Engineer: A tryptophan on a strand is the most distinctive residue of this site. The target is a nuclear transport factor 2 family protein from Streptomyces inhibens, with this sequence: MPTEEIPAAQADLLHRMYEIFNTQDVDDLTRAEFHPDVDWPNVLEGKRIHGVDGVLAYWKRQFAVAHPLVRIEGMAAEQDGRIAVHVRQGLRDANGDHWSDGTIDHVYTFRDGKVAHMEVREGTGPA

The starting design is a 75-residue minibinder: SRKVTITYEEIEAPETGDIYYRLRVSIEEGGEESKYLYFSLNKELADDKFRKVIEASEESDEALEEVLKEMILKF

The two are predicted to dock like this:
């Protein structure tokens, strides 16, 4: 039984973030909506990233060699105020879009109305 | 009639020469197919994930399924 609701502005922002990642046009939204002290995972290299420029550089390094894709499968408010986004991931290449059948959670913390922290958590996915 | 295919590739970006590592696992059973995808820019992390997938596939179906939950590509 859900005990929290997701603020409409935060849900809308999260949907837009996943869209811009897929089109690789990430600069404007990220500079406007990420906290200057944002703490983001670099799971492809096994470390954390601090600051908006770091996040943009991390994403652009991926975009230079690949076309990663992300799709929201659902969202849930956590009791502590965080928002868990249920995510399916994929990869685009010359043969089309290739989606993984598993899902993961991206768990977001907002501070001062901006994205401040994300952690990756093993997802349960939609049934 | 369960078939598991594990493919591990080193892919070079033509414009930059940068390398990424792609791991794909396909499970076919009863005419159904499940696909799992992982990639990384870090060779050591990708090699480790590949080794764990191979080891789990040799151990049991249950071990493989557990590793595949952890294989999901991360943003």
């Amino acid at each position: 039984m859900p005990t929290e609701e997701i603020p409409a502005a935060q849900a809308d922002l999260l949907h837009r973030m996943y869209e811009i990642f897929n089109t690789q046009d990430v600069d404007d939204l990220t500079r406007a909506e990420f906290h200057p002290d944002v703490d983001w995972p670099n799971v492809l290299e096994g470390k954390r990233i601090h600051g908006v420029d770091g996040v943009l550089a991390y994403w652009k390094r991926q975009f230079a060699v690949a076309h990663p894709l992300v799709r929201i499968e659902g969202m849930a408010a956590e009791q502590d105020g965080r928002i868990a986004v249920h995510v399916r991931q994929g990869l685009r290449d010359a043969n089309g879009d290739h989606w993984s059948d598993g899902t993961i959670d991206h768990v977001y913390t907002f501070r001062d109305g901006k994205v401040a922290h994300m952690e990756v958590r093993e997802g349960t996915g939609p049934a | 009639s369960r078939k598991v295919t594990i493919t591990y590739e080193e892919i070079e970006a033509p414009e930059t020469g940068d390398i990424y590592y792609r791991l794909r696992v396909s499970i076919e059973e009863g005419g159904e197919e499940s696909k799992y995808l992982y990639f990384s820019l870090n060779k050591e992390l990708a090699d480790d994930k590949f080794r764990k997938v191979i080891e789990a596939s040799e151990e049991s179906d249950e071990a493989l399924e557990e590793v595949l939950k952890e294989m999901i590509l991360k943003f």

How do they meet?

Analyst: All structures and binding outcomes here are computed, not measured. The binder's third strand rests L37 and F39 against target L91, while its A13, D18 and Y20 gather around target V65. Its last residue, F75, sits among the target's Y18, F21, W40, W59, V70 and H106. This design is our first running best.

Engineer: Would the binder's L37→V mutant bind less well than the running best?

Analyst: Yes, it is predicted to bind less well. L37 lies against target G90 and L91, whereas the mutant has no reliable placement. The shorter valine may not reach that surface, and leucine stays.

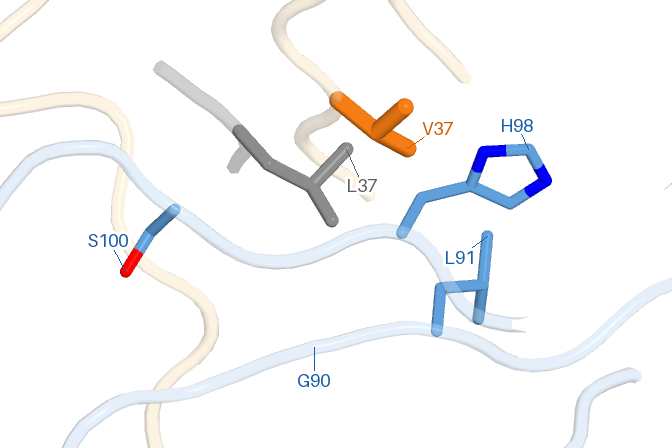
L37→V near target G90 and L91, with the old side chain gray, the new one orange and target residues blue. Only one of the repeated predictions is pictured each time, with dashes for its possible hydrogen bonds; a bond that most other predictions lack is treated as absent in the text.

Engineer: Is A13→W + K35→N likely to strengthen binding?

Analyst: No, it is predicted to weaken it. A13, on the first strand, touches target V65, and K35, on the third, makes backbone hydrogen bonds with target D101. The mutant's position is uncertain. Tryptophan could be too bulky, but either substitution may be responsible, and both are dropped.

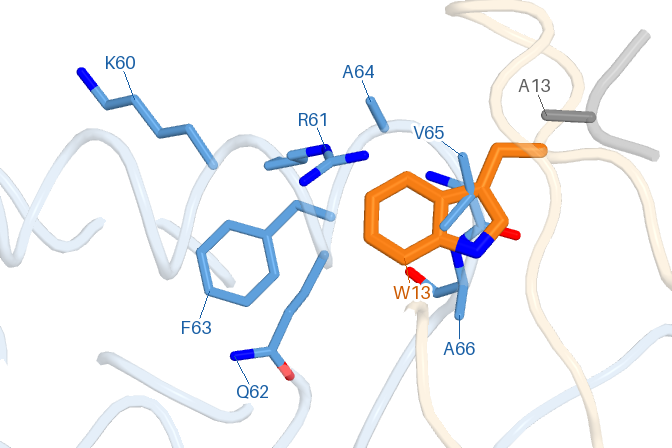
A13→W laid onto the earlier design's pose, near target A64, V65 and A66.

Engineer: How would you describe the impact of D18→V + F75→L on binding?

Analyst: Negative, the prediction says. D18 contacts target V65 and F75 occupies the largely aromatic pocket, but the mutant finds no convincing fit. Leucine may replace a ring poorly there, though the lost aspartate could also matter. Neither substitution is kept.

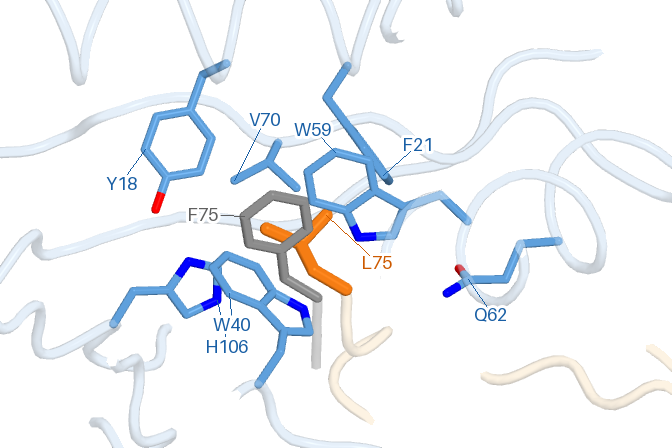
F75→L among target Y18, F21, W40, W59 and H106.

Engineer: Is the effect of L41→A + I72→L on affinity positive, negative, or null?

Analyst: Negative, as modelled. Loop residue L41 leans on target L44 and R61, while I72 only grazes target Q89 and I104. Removing most of L41's side chain seems the likelier cost, but the substitutions come together and leave no dependable structure. The starting design stands.

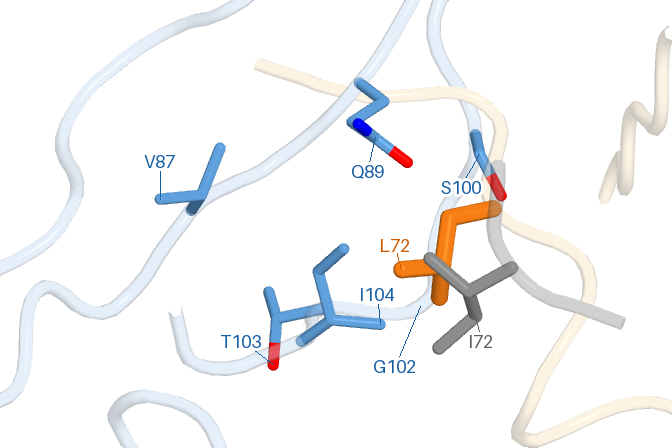
I72→L superposed on the earlier design's pose, near target Q89 and I104.

Engineer: True or false: relative to the running best, K35→E would favor binding.

Analyst: False; it is expected to disfavor binding. K35 hydrogen-bonds with target D101, so glutamate would put a negative charge near an acidic residue. Repulsion may be why the mutant cannot be placed with confidence. Lysine stays.

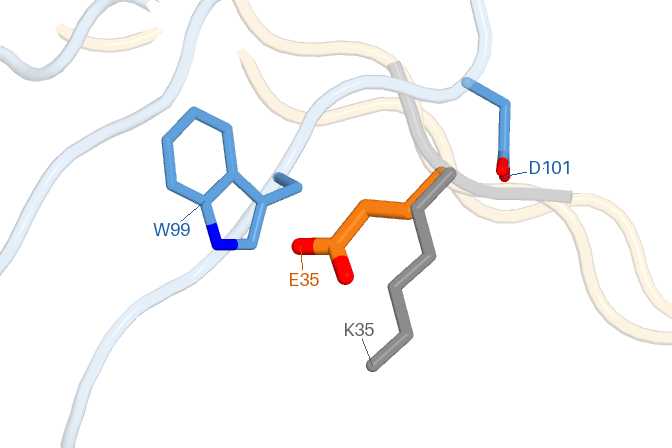
K35→E laid onto the earlier design's pose, beside target W99 and D101.

Engineer: Does F39→V give the target a stronger partner than the running best?

Analyst: Yes, a far stronger predicted partner, and the new running best. F39 rests on target P68 and L91, whereas V39 meets target V65 as the binder shifts. Binder D18 trades target V65 for a salt bridge with R61, and binder L37 gains target D93 and the tryptophan, W99. Binder A13 loses its hold on target V65, as does binder Y20 on target A66. Valine is small and suits strands, so it plausibly lets the sheet settle into a better position.

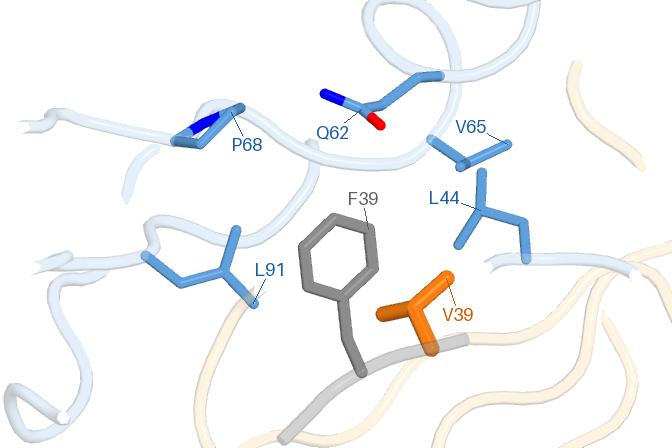
F39→V with target V65, P68 and L91.

Engineer: Would the S40→A + L73→T mutant bind less well than the running best?

Analyst: Yes, less well, by prediction. Alanine lacks the hydroxyl that bonds S40 to the backbone of target L44. Position 73 exchanges target Q89 and L91 for a backbone hydrogen bond with W99. The binder moves, bringing its N42 to target L44 and its I72 to target Q89. However, its R22 loses a salt bridge to target D93, and its L37 leaves target D93 and W99. Those losses may outweigh the gains, and the running best is unchanged.

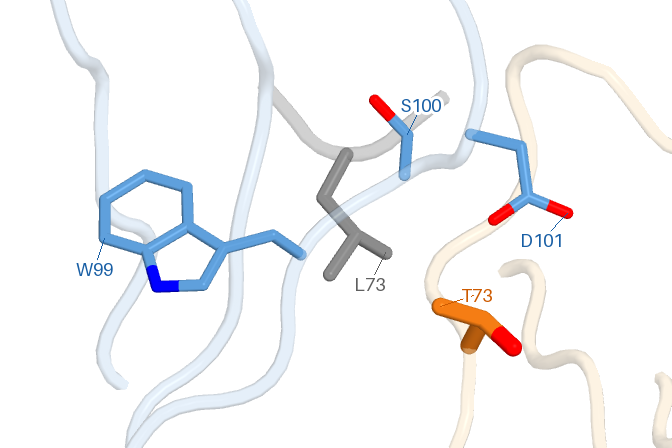
L73→T near target W99, S100 and D101, with the old binder laid onto the new pose.

Engineer: Is Y36→F likely to strengthen binding?

Analyst: No, it is predicted to weaken it greatly. Y36, on the third strand, lies against target S100, and the mutant has no trustworthy placement. Only a hydroxyl is removed. It may suit these polar surroundings, but the contacts do not explain so large a loss. Tyrosine stays.

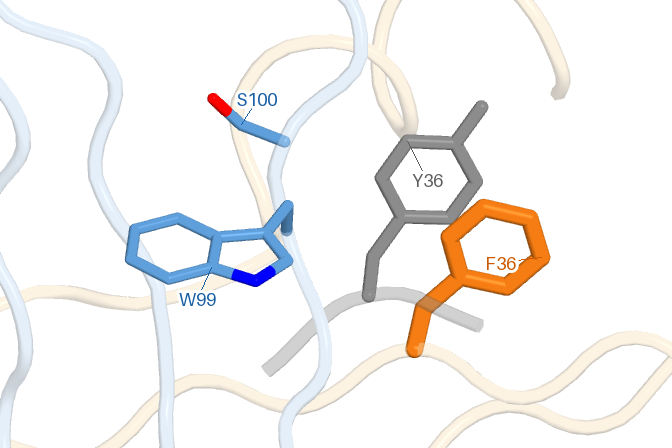
Y36→F beside target W99 and S100.

Engineer: How would you describe the impact of L37→M + I72→S?

Analyst: Positive for predicted binding, so both join the running best. M37 keeps leucine's contacts with target L91 and W99 but leaves D93. I72 rests on target G102, whereas S72 only brushes that area. Binder K35 gains a salt bridge with target D97, while binder R22 loses its bridge to target D93. Flexible methionine may fit the tryptophan ring better, and serine may suit a loop, but neither can take sole credit.

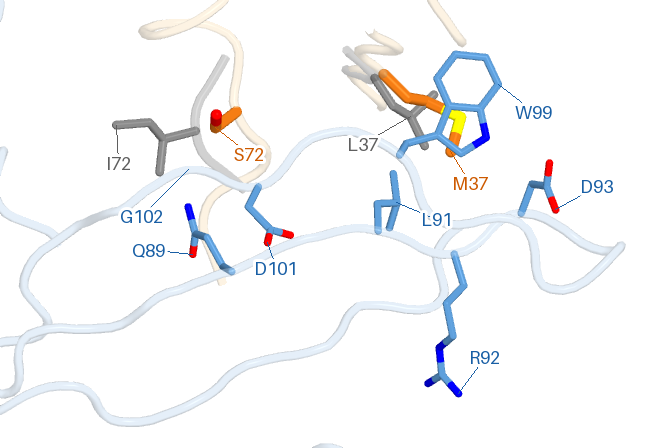
L37→M + I72→S with target Q89, L91, W99 and G102.

Engineer: On this running best, is the effect of S40→A + L73→T on affinity positive, negative, or null?

Analyst: Positive, as computed, and both are carried forward. A40 again gives up the hydrogen bond to target L44. T73 loses leucine's contacts with target L44 and L91, but this time retains the backbone hydrogen bond to Q89, and binder F75 gains target A66. The same pair hurts before M37 and S72 are present, so its effect apparently depends on the surrounding binder residues.

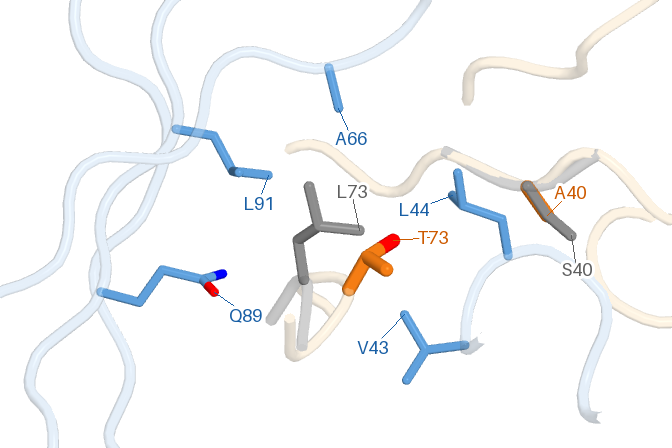
S40→A + L73→T with target L44, A66, Q89 and L91.

Engineer: True or false: Y20→L + F75→T would favor binding.

Analyst: False; it is expected to disfavor binding strongly. Y20 contacts target V65. F75 by now nestles among target V43, L44, Q62, A66, P68, Q89 and L91, its backbone hydrogen-bonding to Q89 and H106. The mutant has no clear binding position. Small, polar threonine probably fills that pocket poorly, though losing the tyrosine may contribute. Both substitutions are dropped.

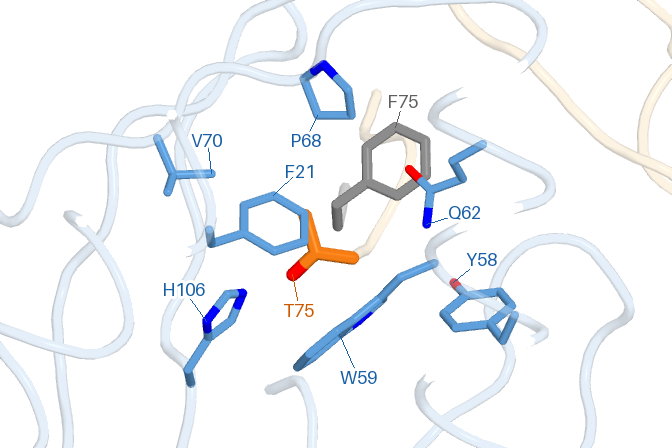
F75→T with target F21, W59, Q62, P68 and H106.

Engineer: Does D48→N give the target a stronger partner?

Analyst: No, a roughly equivalent one in the prediction. Position 48 is on the binder's first helix, where neither residue touches the target consistently, which probably explains why removing the charge matters little. Aspartate stays.

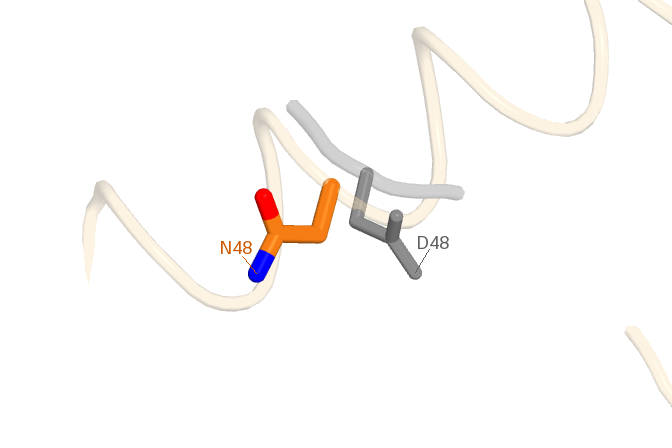
D48→N, with no target residue close enough to draw.

Engineer: Would the L41→M + N42→Y mutant bind less well than the running best?

Analyst: Yes, far less well, as modelled. Both original loop residues form backbone hydrogen bonds with target L44, and L41 also presses against target L44, E45 and R61. The mutant cannot be reliably positioned. Longer or bulkier side chains might disturb that close backbone pairing, though their separate effects are unknown. Neither is kept.

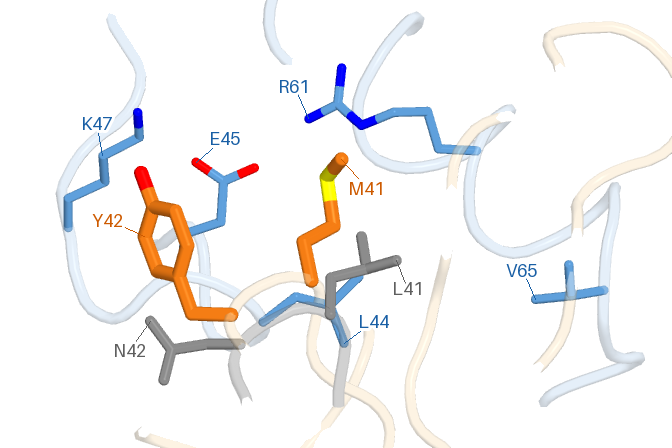
L41→M + N42→Y near target L44, E45 and R61.

Engineer: Is A13→P + F75→L likely to strengthen binding?

Analyst: No, the prediction is weaker binding. A13 only skims target A64 and V65, and proline makes no lasting contact. L75 keeps much of the pocket but loses the packing against target A66, Q89 and L91, and the hydrogen bond to H106. Leucine may underfill the space, while proline could distort the first strand. The running best stands.

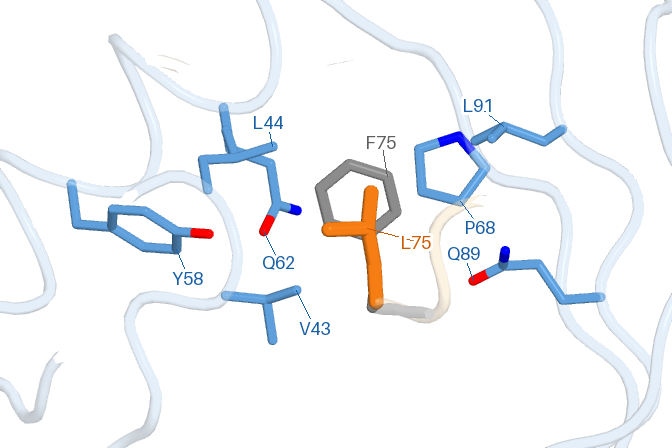
F75→L among target V43, L44, Q62, P68, Q89 and L91.

Engineer: How would you describe the impact of Y20→E + Y36→F?

Analyst: Strongly negative for computed binding, so neither is kept. E20 still meets target V65, and F36, like tyrosine, only brushes the region around target W99 and S100. Binder R22 gains a hydrogen bond to the backbone of target V65, while binder L41 loses target E45. These modest changes hardly explain the drop. A charge against valine may be costly, but Y36→F also hurts badly on its own in an earlier design.

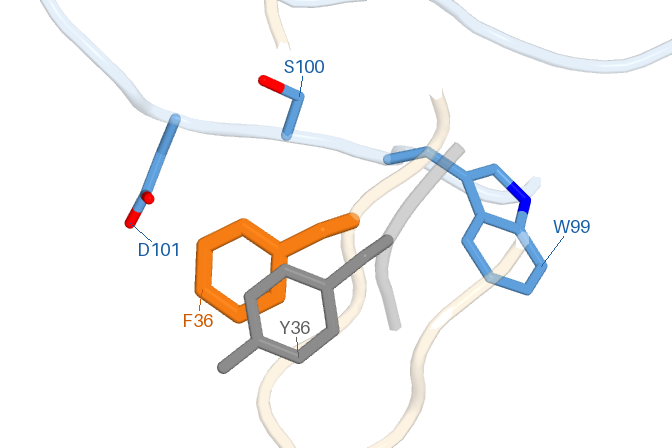
Y36→F near target W99, S100 and D101.

Engineer: Is the effect of L41→A alone on affinity positive, negative, or null?

Analyst: Negative, with a large predicted loss and no dependable placement. Alanine could still make the backbone hydrogen bond to target L44, but it lacks leucine's reach across target L44, E45 and R61. This suggests that the side chain itself matters, consistent with both paired mutants at this position. Leucine stays.

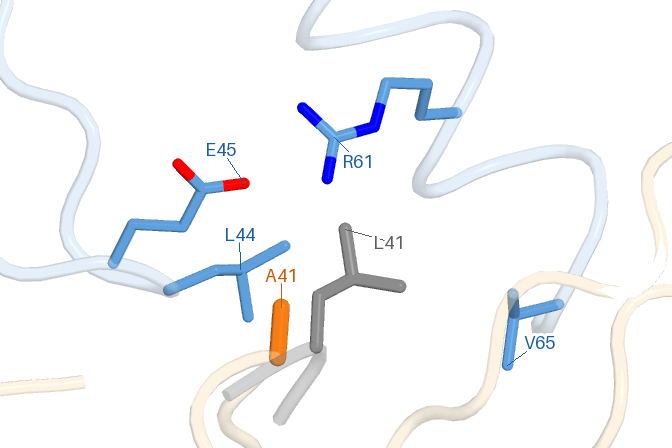
L41→A with target L44, E45, R61 and V65.

Engineer: Which design is best overall?

Analyst: The one carrying L37→M + F39→V + S40→A + I72→S + L73→T. It has a confidently modelled interface and is predicted to bind far better than the start. Its sequence is: SRKVTITYEEIEAPETGDIYYRLRVSIEEGGEESKYMYVALNKELADDKFRKVIEASEESDEALEEVLKEMSTKF

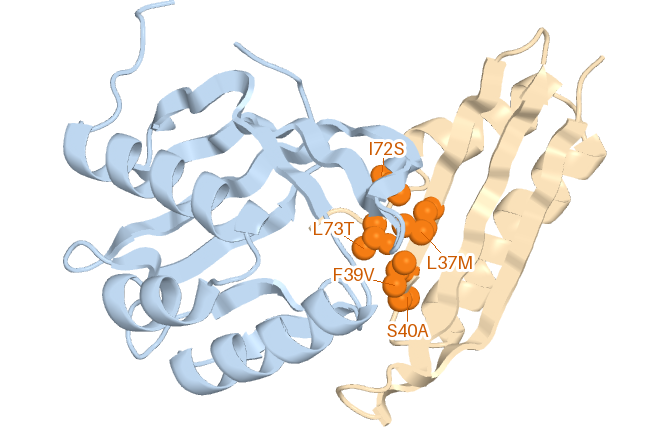
The whole final complex, with the target pale blue, the binder pale orange and side chains that differ from the start as orange spheres.

Engineer: What does this target want from a binder?

Analyst: The predictions favor hydrophobic anchors supported by backbone hydrogen bonds. These are phenylalanine at binder position 75 for the pocket around target P68, leucine at 41 against target L44, and a long nonpolar side chain such as methionine at 37 against target L91 and W99. At 39, compact valine is much preferred to phenylalanine. Binder L41 and N42 pair with the backbone of target L44, binder Y20 covers target V65, and binder D18 bridges to target R61.

They disfavor shortening 37 or 41, putting glutamate at 35, and removing the hydroxyl at 36. Every mutant replacing Y20 or F75 also fares worse, though always alongside another substitution. Alanine at 40 with threonine at 73 is favored only once M37 and S72 are in place.